Q: How does a nanobody hold on to a site where greasy side chains lie among histidines and acids? That is the problem posed by the PTS glucose transporter subunit IIA from Enterococcus.

Target sequence: MIVLDGIFLYLKEGIKVFFYKKNKINLYNPVDGNVKFIDESTDPVFAQKLLGDGFIVEPQKGSIYSPVNGRVTTIFPTKHAIGLTTSNGDELLLHMGINTVEMKGDGFEIFTKENELVTQDTLLAEIDINKIKERGYSSEIIVVITKNEKDFVVLNNIGILPHSKEIGSLSNGM

Starting nanobody: DVQLQASGGGSVQAGGSLRLSCVASQNIDSMRFLGWYRQVPGSQRERVALIMDVFIRYAGSVEGRFTISRDNAKNSIYLQMNNLKPEDSAVYYCRAVRNTEYWGQGTQVTVSS

Folding the sequences together gives this model.
């Protein structure tokens, strides 16, 4: 028997009825700052969702925490972006600033590593907001869902919020 | 503007391989990310593969079988498709994004049972 609002698998021989449900994937504010919808990004590639749906934060501080409970999959050599997965297999990109790849790691310090399990309270990076702005870049923090283009973000809390606060959820489009 | 020319499609038996190519009319060095998408008539276009520097991601249905790559010297994007299945049959489109998106014209892939 298969139940579709959770995935259930019968194992014959009665050893166990294996079933699991997709967990709700919460999204957390990665940084003290002003949480906004992704279409408010000053970068049209992010604002038009060309990479995927997500949200942005205008940071007030430089301490960047994980936006999800999950695992670090990728740390860019330029330290401006971090890839993450969730228990449901969702994939996200945490992108710190706009065009900040051009800073070649200057102003970015990473405190995590590939394959590390992380929570909303895990510090991932420190960014030097003043240096980013002095170089002529936006310090905007962008979180995008990159696995399935039908996936979307539901924000329940916006505005100026502390880091690690639950601000919404990831929904799988079907 | 940037033009993308997709090629390499064709007919193949299940289990076979194809290599798709996409040549850009300008340098792809400055592209922020590159991808391959596919579309079956009557369905929405779906993302198959994405490459953004070291960040490479695949649709679950093709992971382990498909490999996206780029050759900046040839302004080219590739999709190596191995162990093809009938459900991989579609028109495949390359995509490049700088400040806006650019699409190839598509190349048909047909996989027979």
């Amino acid at each position: 028997m298969i139940v579709l609002d959770g995935i259930f698998l019968y194992l014959k021989e009665g050893i166990k009825v294996f079933f699991y449900k997709k967990n709700k994937i919460n999204l957390y504010n990665p940084v003290d700052g002003n949480v906004k919808f992704i279409d408010e990004s000053t970068d049209p590639v992010f604002a038009q969702k060309l990479l995927g749906d997500g949200f942005i934060v205008e940071p007030q501080k430089g301490s960047i925490y994980s936006p999800v409970n999950g695992r670090v999959t990728t740390i860019f050599p330029t330290k401006h972006a971090i890839g993450l997965t969730t228990s449901n297999g969702d994939e996200l990109l945490l992108h710190m600033g706009i065009n900040t790849v051009e800073m070649k790691g200057d102003g970015f310090e990473i405190f995590t590593k590939e394959n590390e399990l992380v929570t909303q309270d895990t510090l991932l990076a420190e960014i030097d907001i003043n240096k980013i702005k002095e170089r002529g870049y936006s310090s905007e923090i962008i979180v995008v869902i990159t696995k399935n283009e039908k996936d979307f973000v539901v924000l329940n809390n916006i505005g100026i919020l502390p880091h690690s606060k639950e601000i919404g959820s990831l929904s799988n489009g079907m | 503007d940037v033009q993308l020319q997709a090629s390499g499609g064709g007919s193949v038996q299940a289990g076979g391989s194809l290599r798709l190519s996409c040549v850009a009319s300008q340098n792809i060095d400055s592209m922020r990310f590159l991808g391959w998408y596919r579309q079956v008539p009557g369905s929405q276009r779906e993302r198959v593969a994405l490459i953004m520097d070291v960040f490479i991601r695949y649709a679950g249905s093709v992971e382990g079988r498909f490999t996206i790559s780029r050759d900046n010297a040839k302004n080219s994007i590739y999709l190596q498709m191995n162990n093809l299945k009938p459900e991989d049959s579609a028109v495949y489109y390359c995509r490049a994004v700088r400040n806006t998106e650019y699409w190839g014209q598509g190349t048909q892939v047909t996989v027979s049972s």

A: It has to cover the nonpolar surface without stranding polar groups. All structures and binding outcomes discussed here come from calculation, and none from measurement. Numbering runs sequentially along each chain, with no antibody scheme.

At the start, the binder's Phe33 and Val97 lie against the target's Val45 and Leu50, while CDR2 covers the target's Phe76 and Leu93. Binder Arg32 and Arg57 form salt bridges with target Asp43 and Glu91. This design is the first parent sequence, and a mutant takes its place only by improving on it.

Q: The binder's Glu101, in CDR3, grazes the target's Leu50. What does Glu101→Ile do?

A: It is predicted to be strongly deleterious. The mutant has no reliable docked arrangement, and the loss of so faint a contact does not explain why.

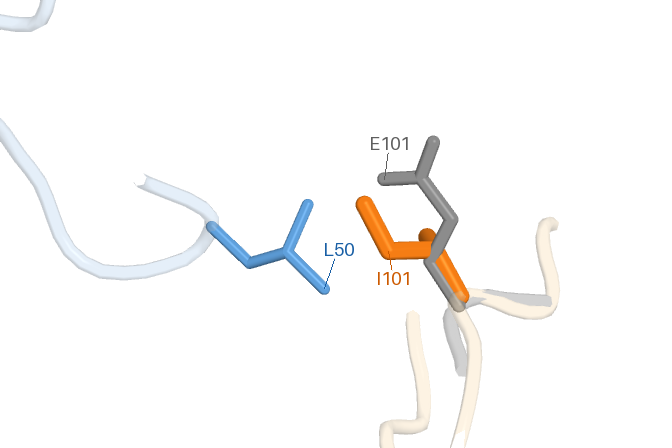
Glu101→Ile is shown by the target's Leu50, with the old side chain gray, the new one orange and target residues blue. Throughout, dashed lines are the polar contacts of just the one model drawn; the description keeps to bonds found in a majority of the models.

Q: What about Arg95→Asn/Asn99→Ile/Thr100→Ile in CDR3? Arg95 hydrogen-bonds to the backbone of target Leu50, Asn99 brushes target Pro44 and Val45, and Thr100 brushes that same leucine.

A: The calculation disfavors it. Asn95 and Ile100 make no lasting contact, and Ile99 only skims Pro44. Asparagine may be too short to replace arginine's hydrogen bond, but the three effects cannot be separated.

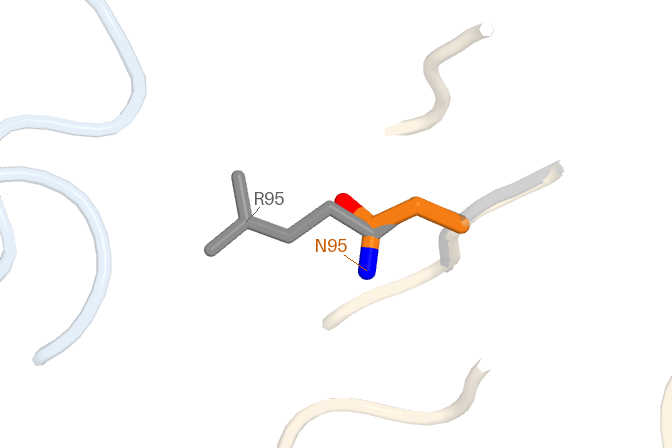
Arg95→Asn is shown with no target residue near enough to draw.

Q: And Glu101→Leu, at the binder position that grazes target Leu50?

A: It underperforms in silico, even though the leucine settles against the target's Gln48 and Leu50. Both nonpolar replacements lose ground, so the glutamate may contribute through its charge or the loop's shape.

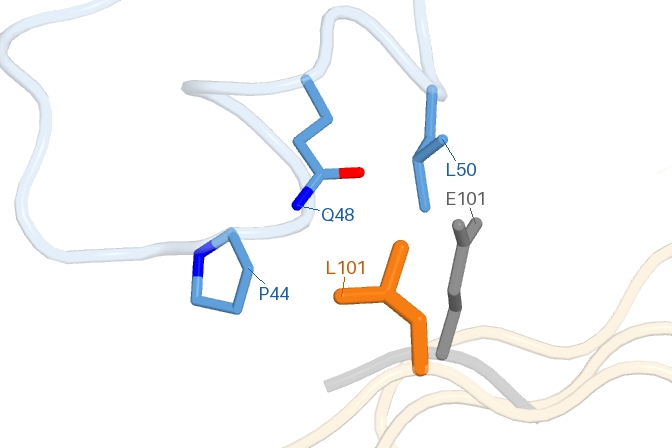
Glu101→Leu is shown with the target's Pro44, Gln48 and Leu50.

Q: In CDR1, Phe33 rests on the target's Val45, Leu50 and Leu51. How does Phe33→Glu fare?

A: It is heavily disfavored by the calculation, and no dependable pose emerges. A carboxylate among those side chains would give up water without gaining a polar partner, which probably makes it a poor substitute for the ring.

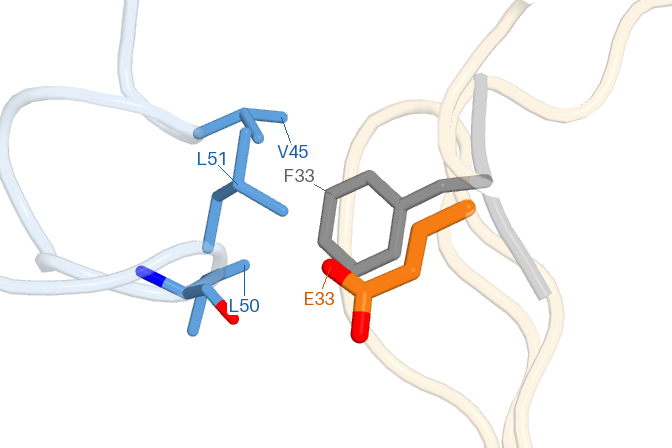
Phe33→Glu is shown with the target's Val45, Leu50 and Leu51.

Q: Phe55 in CDR2 touches the target's Thr74, Phe76, Gly83, Leu93 and Thr146. What comes of Phe55→Tyr?

A: It is predicted to be neutral, so the parent sequence stays. Tyrosine keeps Phe76, Leu93 and Thr146, trades the others for Leu51 and hydrogen-bonds to Thr146. Binder Arg32 also reaches target Asn99. The gains and losses seem to cancel.

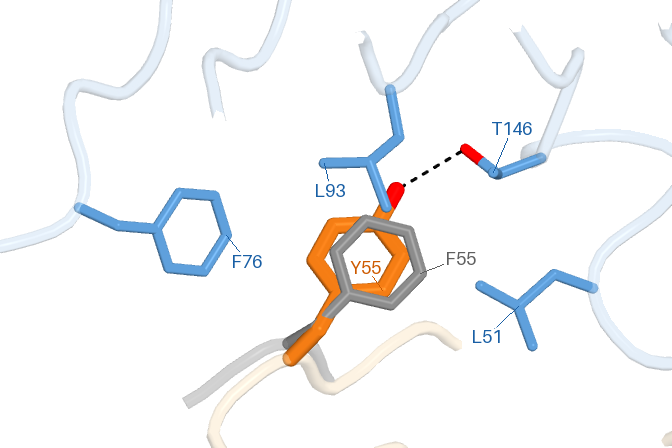
Phe55→Tyr is shown with the target's Leu51, Phe76, Leu93 and Thr146.

Q: Arg57 in CDR2 pairs with the target's Glu91 and hydrogen-bonds to its Thr73 and Thr74. What happens with Arg57→Asn?

A: The mutant underperforms badly in silico. Asparagine keeps only the bond to Thr74, and the pose shifts: binder Phe33 leaves target Leu50, Val54 leaves target Phe76, and Arg47 loses its bond to the target's Thr146 backbone. Arginine's reach and charge likely help hold the whole binder in register.

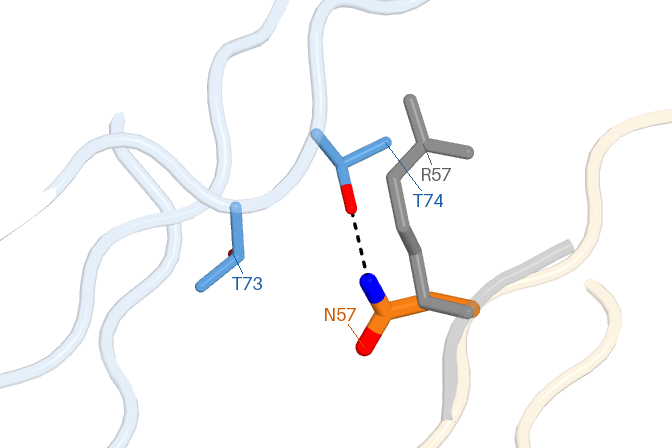
Arg57→Asn is shown with the target's Thr73 and Thr74.

Q: Asp53, also in CDR2, lies against the target's Phe76. What is the result of Asp53→Tyr?

A: It is predicted to be highly deleterious, leaving no trustworthy pose. The ring may be too bulky, or the acid may be needed, but the contacts cannot settle this.

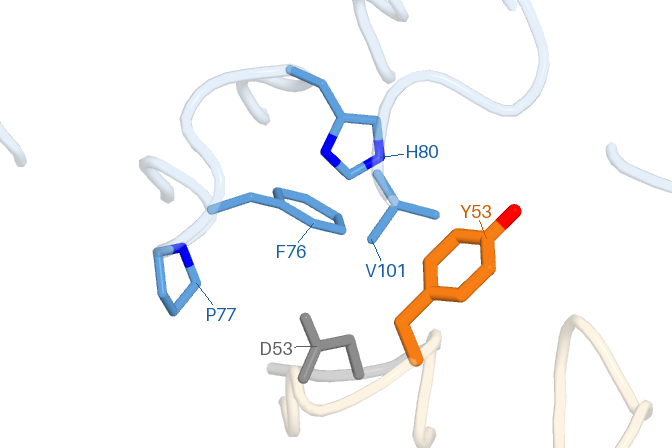
Asp53→Tyr is shown with the target's Phe76, Pro77, His80 and Val101.

Q: Consider Met52→Phe/Val54→Phe/Arg98→Asn. In CDR2, Met52 contacts target Phe76 and Leu93, and Val54 contacts target Phe76 and Pro77. In CDR3, Arg98 just reaches target Val45.

A: The calculation strongly favors this mutant, which becomes the parent sequence. Phe52 occupies a different patch from the methionine, made of the target's Val45, Phe46 and Leu51. Phe54 meets target Val101, while Asn98 only brushes Pro44. The rings plausibly cover more nonpolar surface, though this result alone cannot assign the credit.

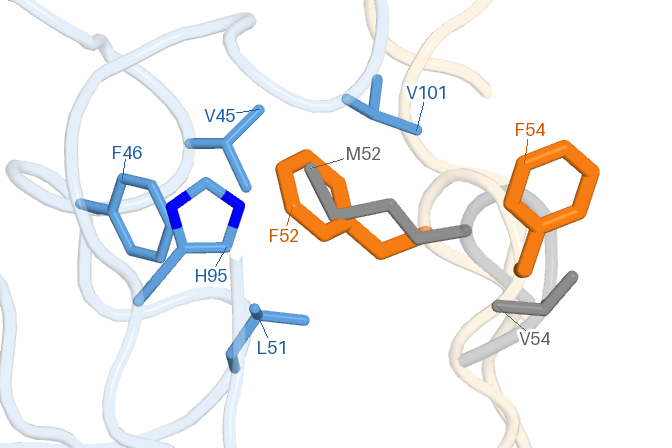
Met52→Phe/Val54→Phe is shown with the target's Val45, Phe46, Leu51, His95 and Val101.

Q: With the binder's Phe52 on target Val45, Phe46 and Leu51, what does Phe52→Ala do?

A: It falls far behind the parent sequence in silico. Alanine retains only Leu51, and new contacts from binder Arg32 to Val45 and Phe55 to Leu51 do not compensate. This single mutation suggests that the ring fills an important space.

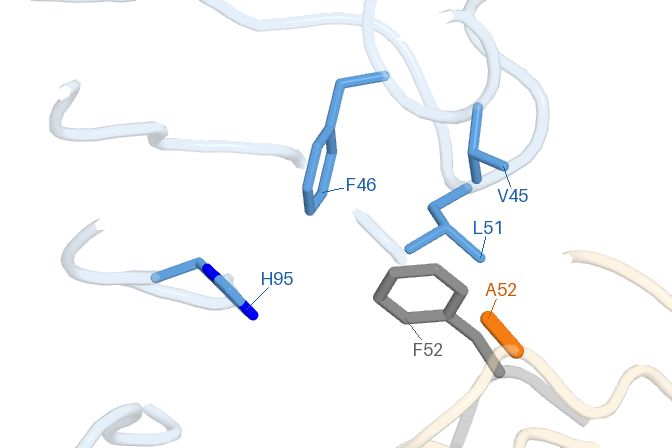
Phe52→Ala is shown with the target's Val45, Phe46, Leu51 and His95.

Q: Next is Phe55→Asp/Tyr58→Trp/Arg95→Ser. In this parent sequence, Phe55 covers target Phe76, Leu93 and Thr146, Tyr58 in CDR2 has no regular partner, and Arg95 skims target Leu50.

A: The combination is predicted to be deleterious. Asp55 and Ser95 hold no contact, although Trp58 hydrogen-bonds to the backbone of Thr146. Binder Asp53 gains bonds to target His80 and His95, and Ile56 meets Phe76. However, Arg57 loses its salt bridge, binder Leu50 leaves target Leu51, and Arg47 loses a backbone hydrogen bond. Those losses may outweigh the gains, with no single mutation clearly responsible.

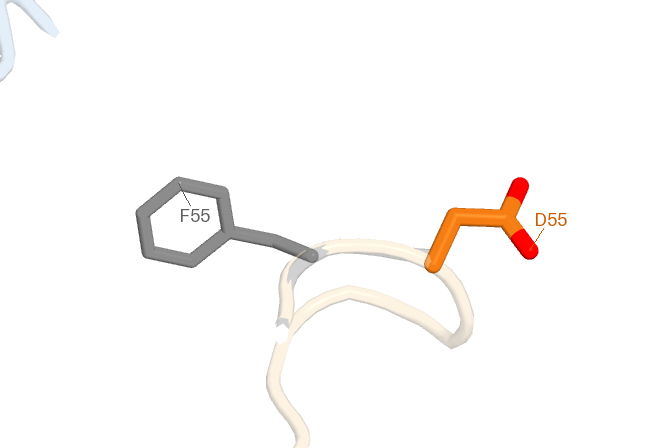
Phe55→Asp is shown with no target residue within drawing range.

Q: The binder's Asp53 now makes only glancing contact with target Val101. How does Asp53→Glu compare?

A: It outperforms in silico and is carried forward. Glutamate hydrogen-bonds to the target's His80 and His95 and nestles against both, as well as Val101. The extra methylene probably lets the carboxylate reach the histidines without disturbing the rest of the loop.

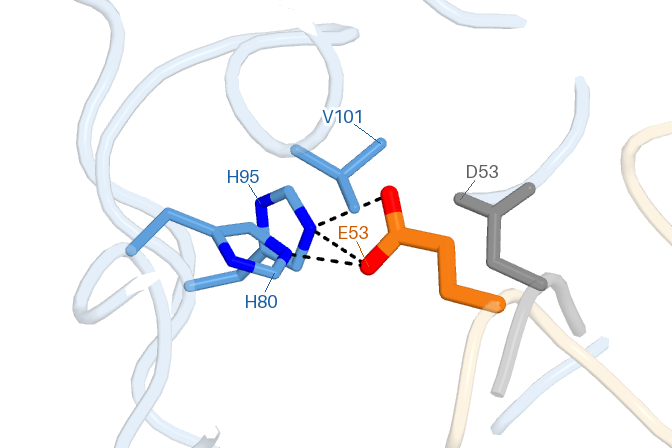
Asp53→Glu is shown with the target's His80, His95 and Val101.

Q: What about Phe52→Ser, where the binder's ring still sits on target Val45, Phe46 and Leu51?

A: It is sharply disfavored by the calculation. Serine scarcely reaches Leu51. Neighbors rearrange: binder Phe33 loses Val45, Arg32 trades target Asn99 for Val45, Phe54 picks up Leu51, and Arg47 swaps a hydrogen bond to Glu149 for a salt bridge. As with alanine, a small side chain seems to leave the patch unfilled.

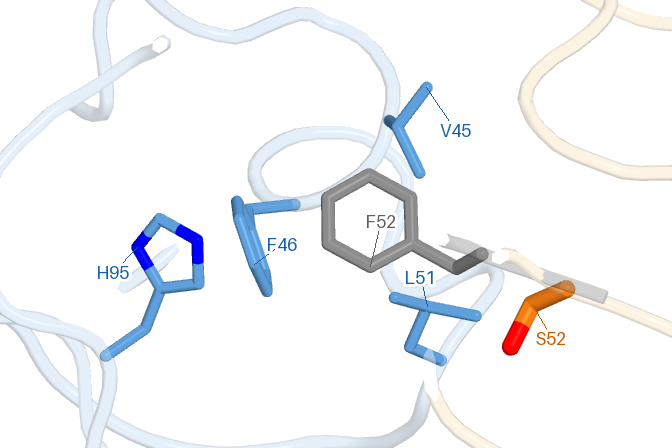
Phe52→Ser is shown with the target's Val45, Phe46, Leu51 and His95.

Q: How does Leu50→Val/Phe52→Lys/Phe54→Leu fare in CDR2? Binder Leu50 rests on target Leu51, Phe52 on that same Val45, Phe46 and Leu51 patch, and Phe54 on target Phe76 and Val101.

A: It is predicted to be very deleterious. Lysine still spans the patch and even pairs with target Asp43, while Leu54 contacts Phe76 and Pro77. But Val50 hardly reaches Leu51, and binder Glu53 no longer lies snugly against the histidines. Looser packing may be the cost, although it cannot be pinned on one mutation.

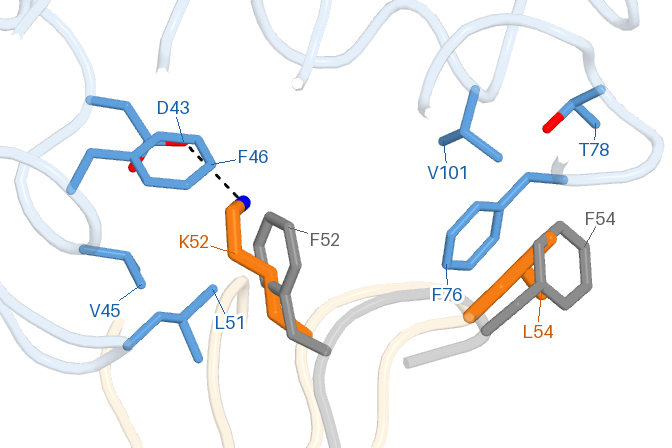
Phe52→Lys/Phe54→Leu is shown with the target's Asp43, Val45, Phe46, Leu51, Phe76, Thr78 and Val101.

Q: The binder's Phe55 contacts target Phe76, Leu93 and Thr146. What does Phe55→Leu do?

A: It is predicted to be beneficial and gives the new parent sequence. Leucine itself keeps only Thr146, and binder Phe54 loses Val101. Yet Phe52 now reaches target His95, and Arg57 both leans on and hydrogen-bonds to Thr146. The smaller side chain may let its neighbors seat better.

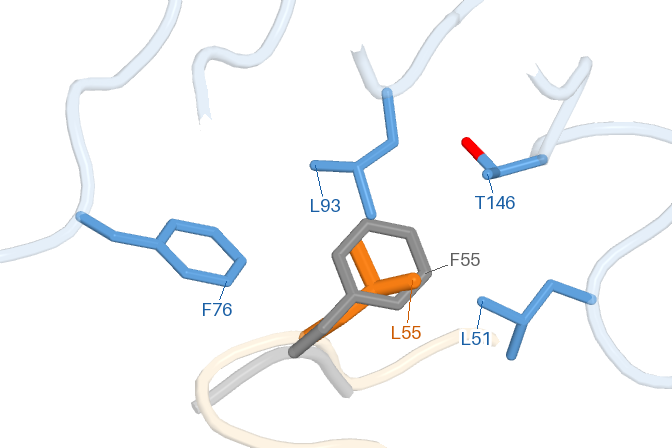
Phe55→Leu is shown with the target's Leu51, Phe76, Leu93 and Thr146.

Q: And Leu55→Tyr, replacing the binder leucine that touches target Thr146?

A: The calculation disfavors it. Tyrosine contacts Phe76, Leu93 and Thr146 and hydrogen-bonds to the threonine, while binder Phe54 regains Val101 and Arg32 meets Val45. But Phe52 loses His95 and Arg57 loses Thr146. This fits the earlier tie between tyrosine and phenylalanine: either ring appears to hinder its neighbors.

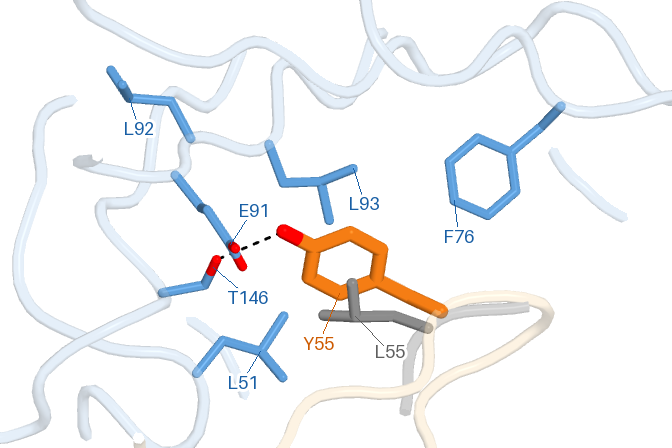
Leu55→Tyr is shown with the target's Leu51, Phe76, Glu91, Leu92, Leu93 and Thr146.

Q: Asp29 in CDR1 has no persistent contact with the target. What does Asp29→Ser do?

A: It makes no appreciable difference in silico and is not kept. Serine finds no partner either, as expected for a position outside the interface.

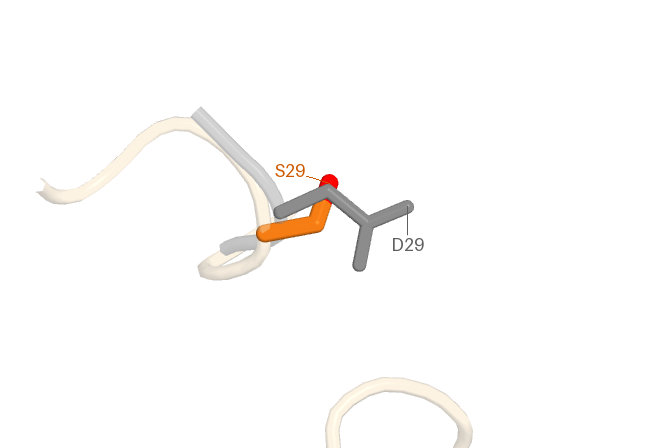
Asp29→Ser is shown with no target residue close enough to appear.

Q: Which design comes out best overall?

A: The one carrying Met52→Phe/Asp53→Glu/Val54→Phe/Phe55→Leu/Arg98→Asn. It far outperforms the starting nanobody in silico, and its interface is modelled with confidence.

Final sequence: DVQLQASGGGSVQAGGSLRLSCVASQNIDSMRFLGWYRQVPGSQRERVALIFEFLIRYAGSVEGRFTISRDNAKNSIYLQMNNLKPEDSAVYYCRAVNNTEYWGQGTQVTVSS

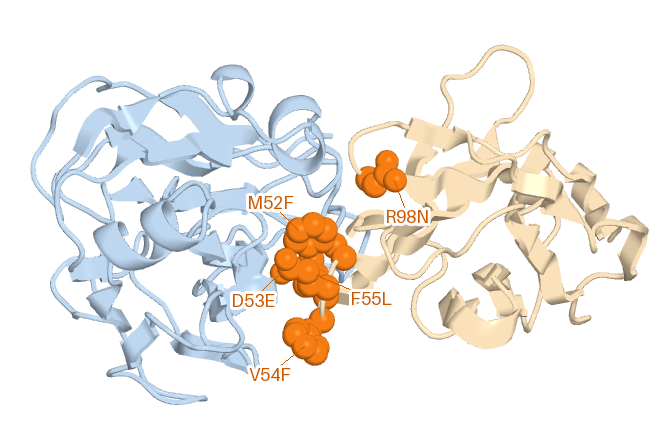
The final complex is shown with the target pale blue, the binder pale orange and the side chains that differ from the start as orange spheres.

Q: What, then, does this target want from a binder?

A: The predictions favor a nonpolar core with well-placed charges. Binder Phe33 covers target Val45, Leu50 and Leu51, and Phe52 covers Val45, Phe46, Leu51 and His95. Phe54 lies on target Phe76 and Pro77, though its contribution is never isolated. Position 53 does best with glutamate, long enough to reach target His80 and His95, and position 55 with leucine rather than a ring.

At the edges, the favored design keeps Arg57 paired with target Glu91. It also retains Arg32 against target Asp43 and framework Arg47 bonded to the target's backbone, although neither is mutated.

The predictions argue against an acid at binder position 33, a small residue at 52, tyrosine at 53, asparagine at 57, and leucine or isoleucine at 101. They also suggest judging a side chain by its effect on its neighbors, since extra contacts of its own do not ensure a better modelled interface.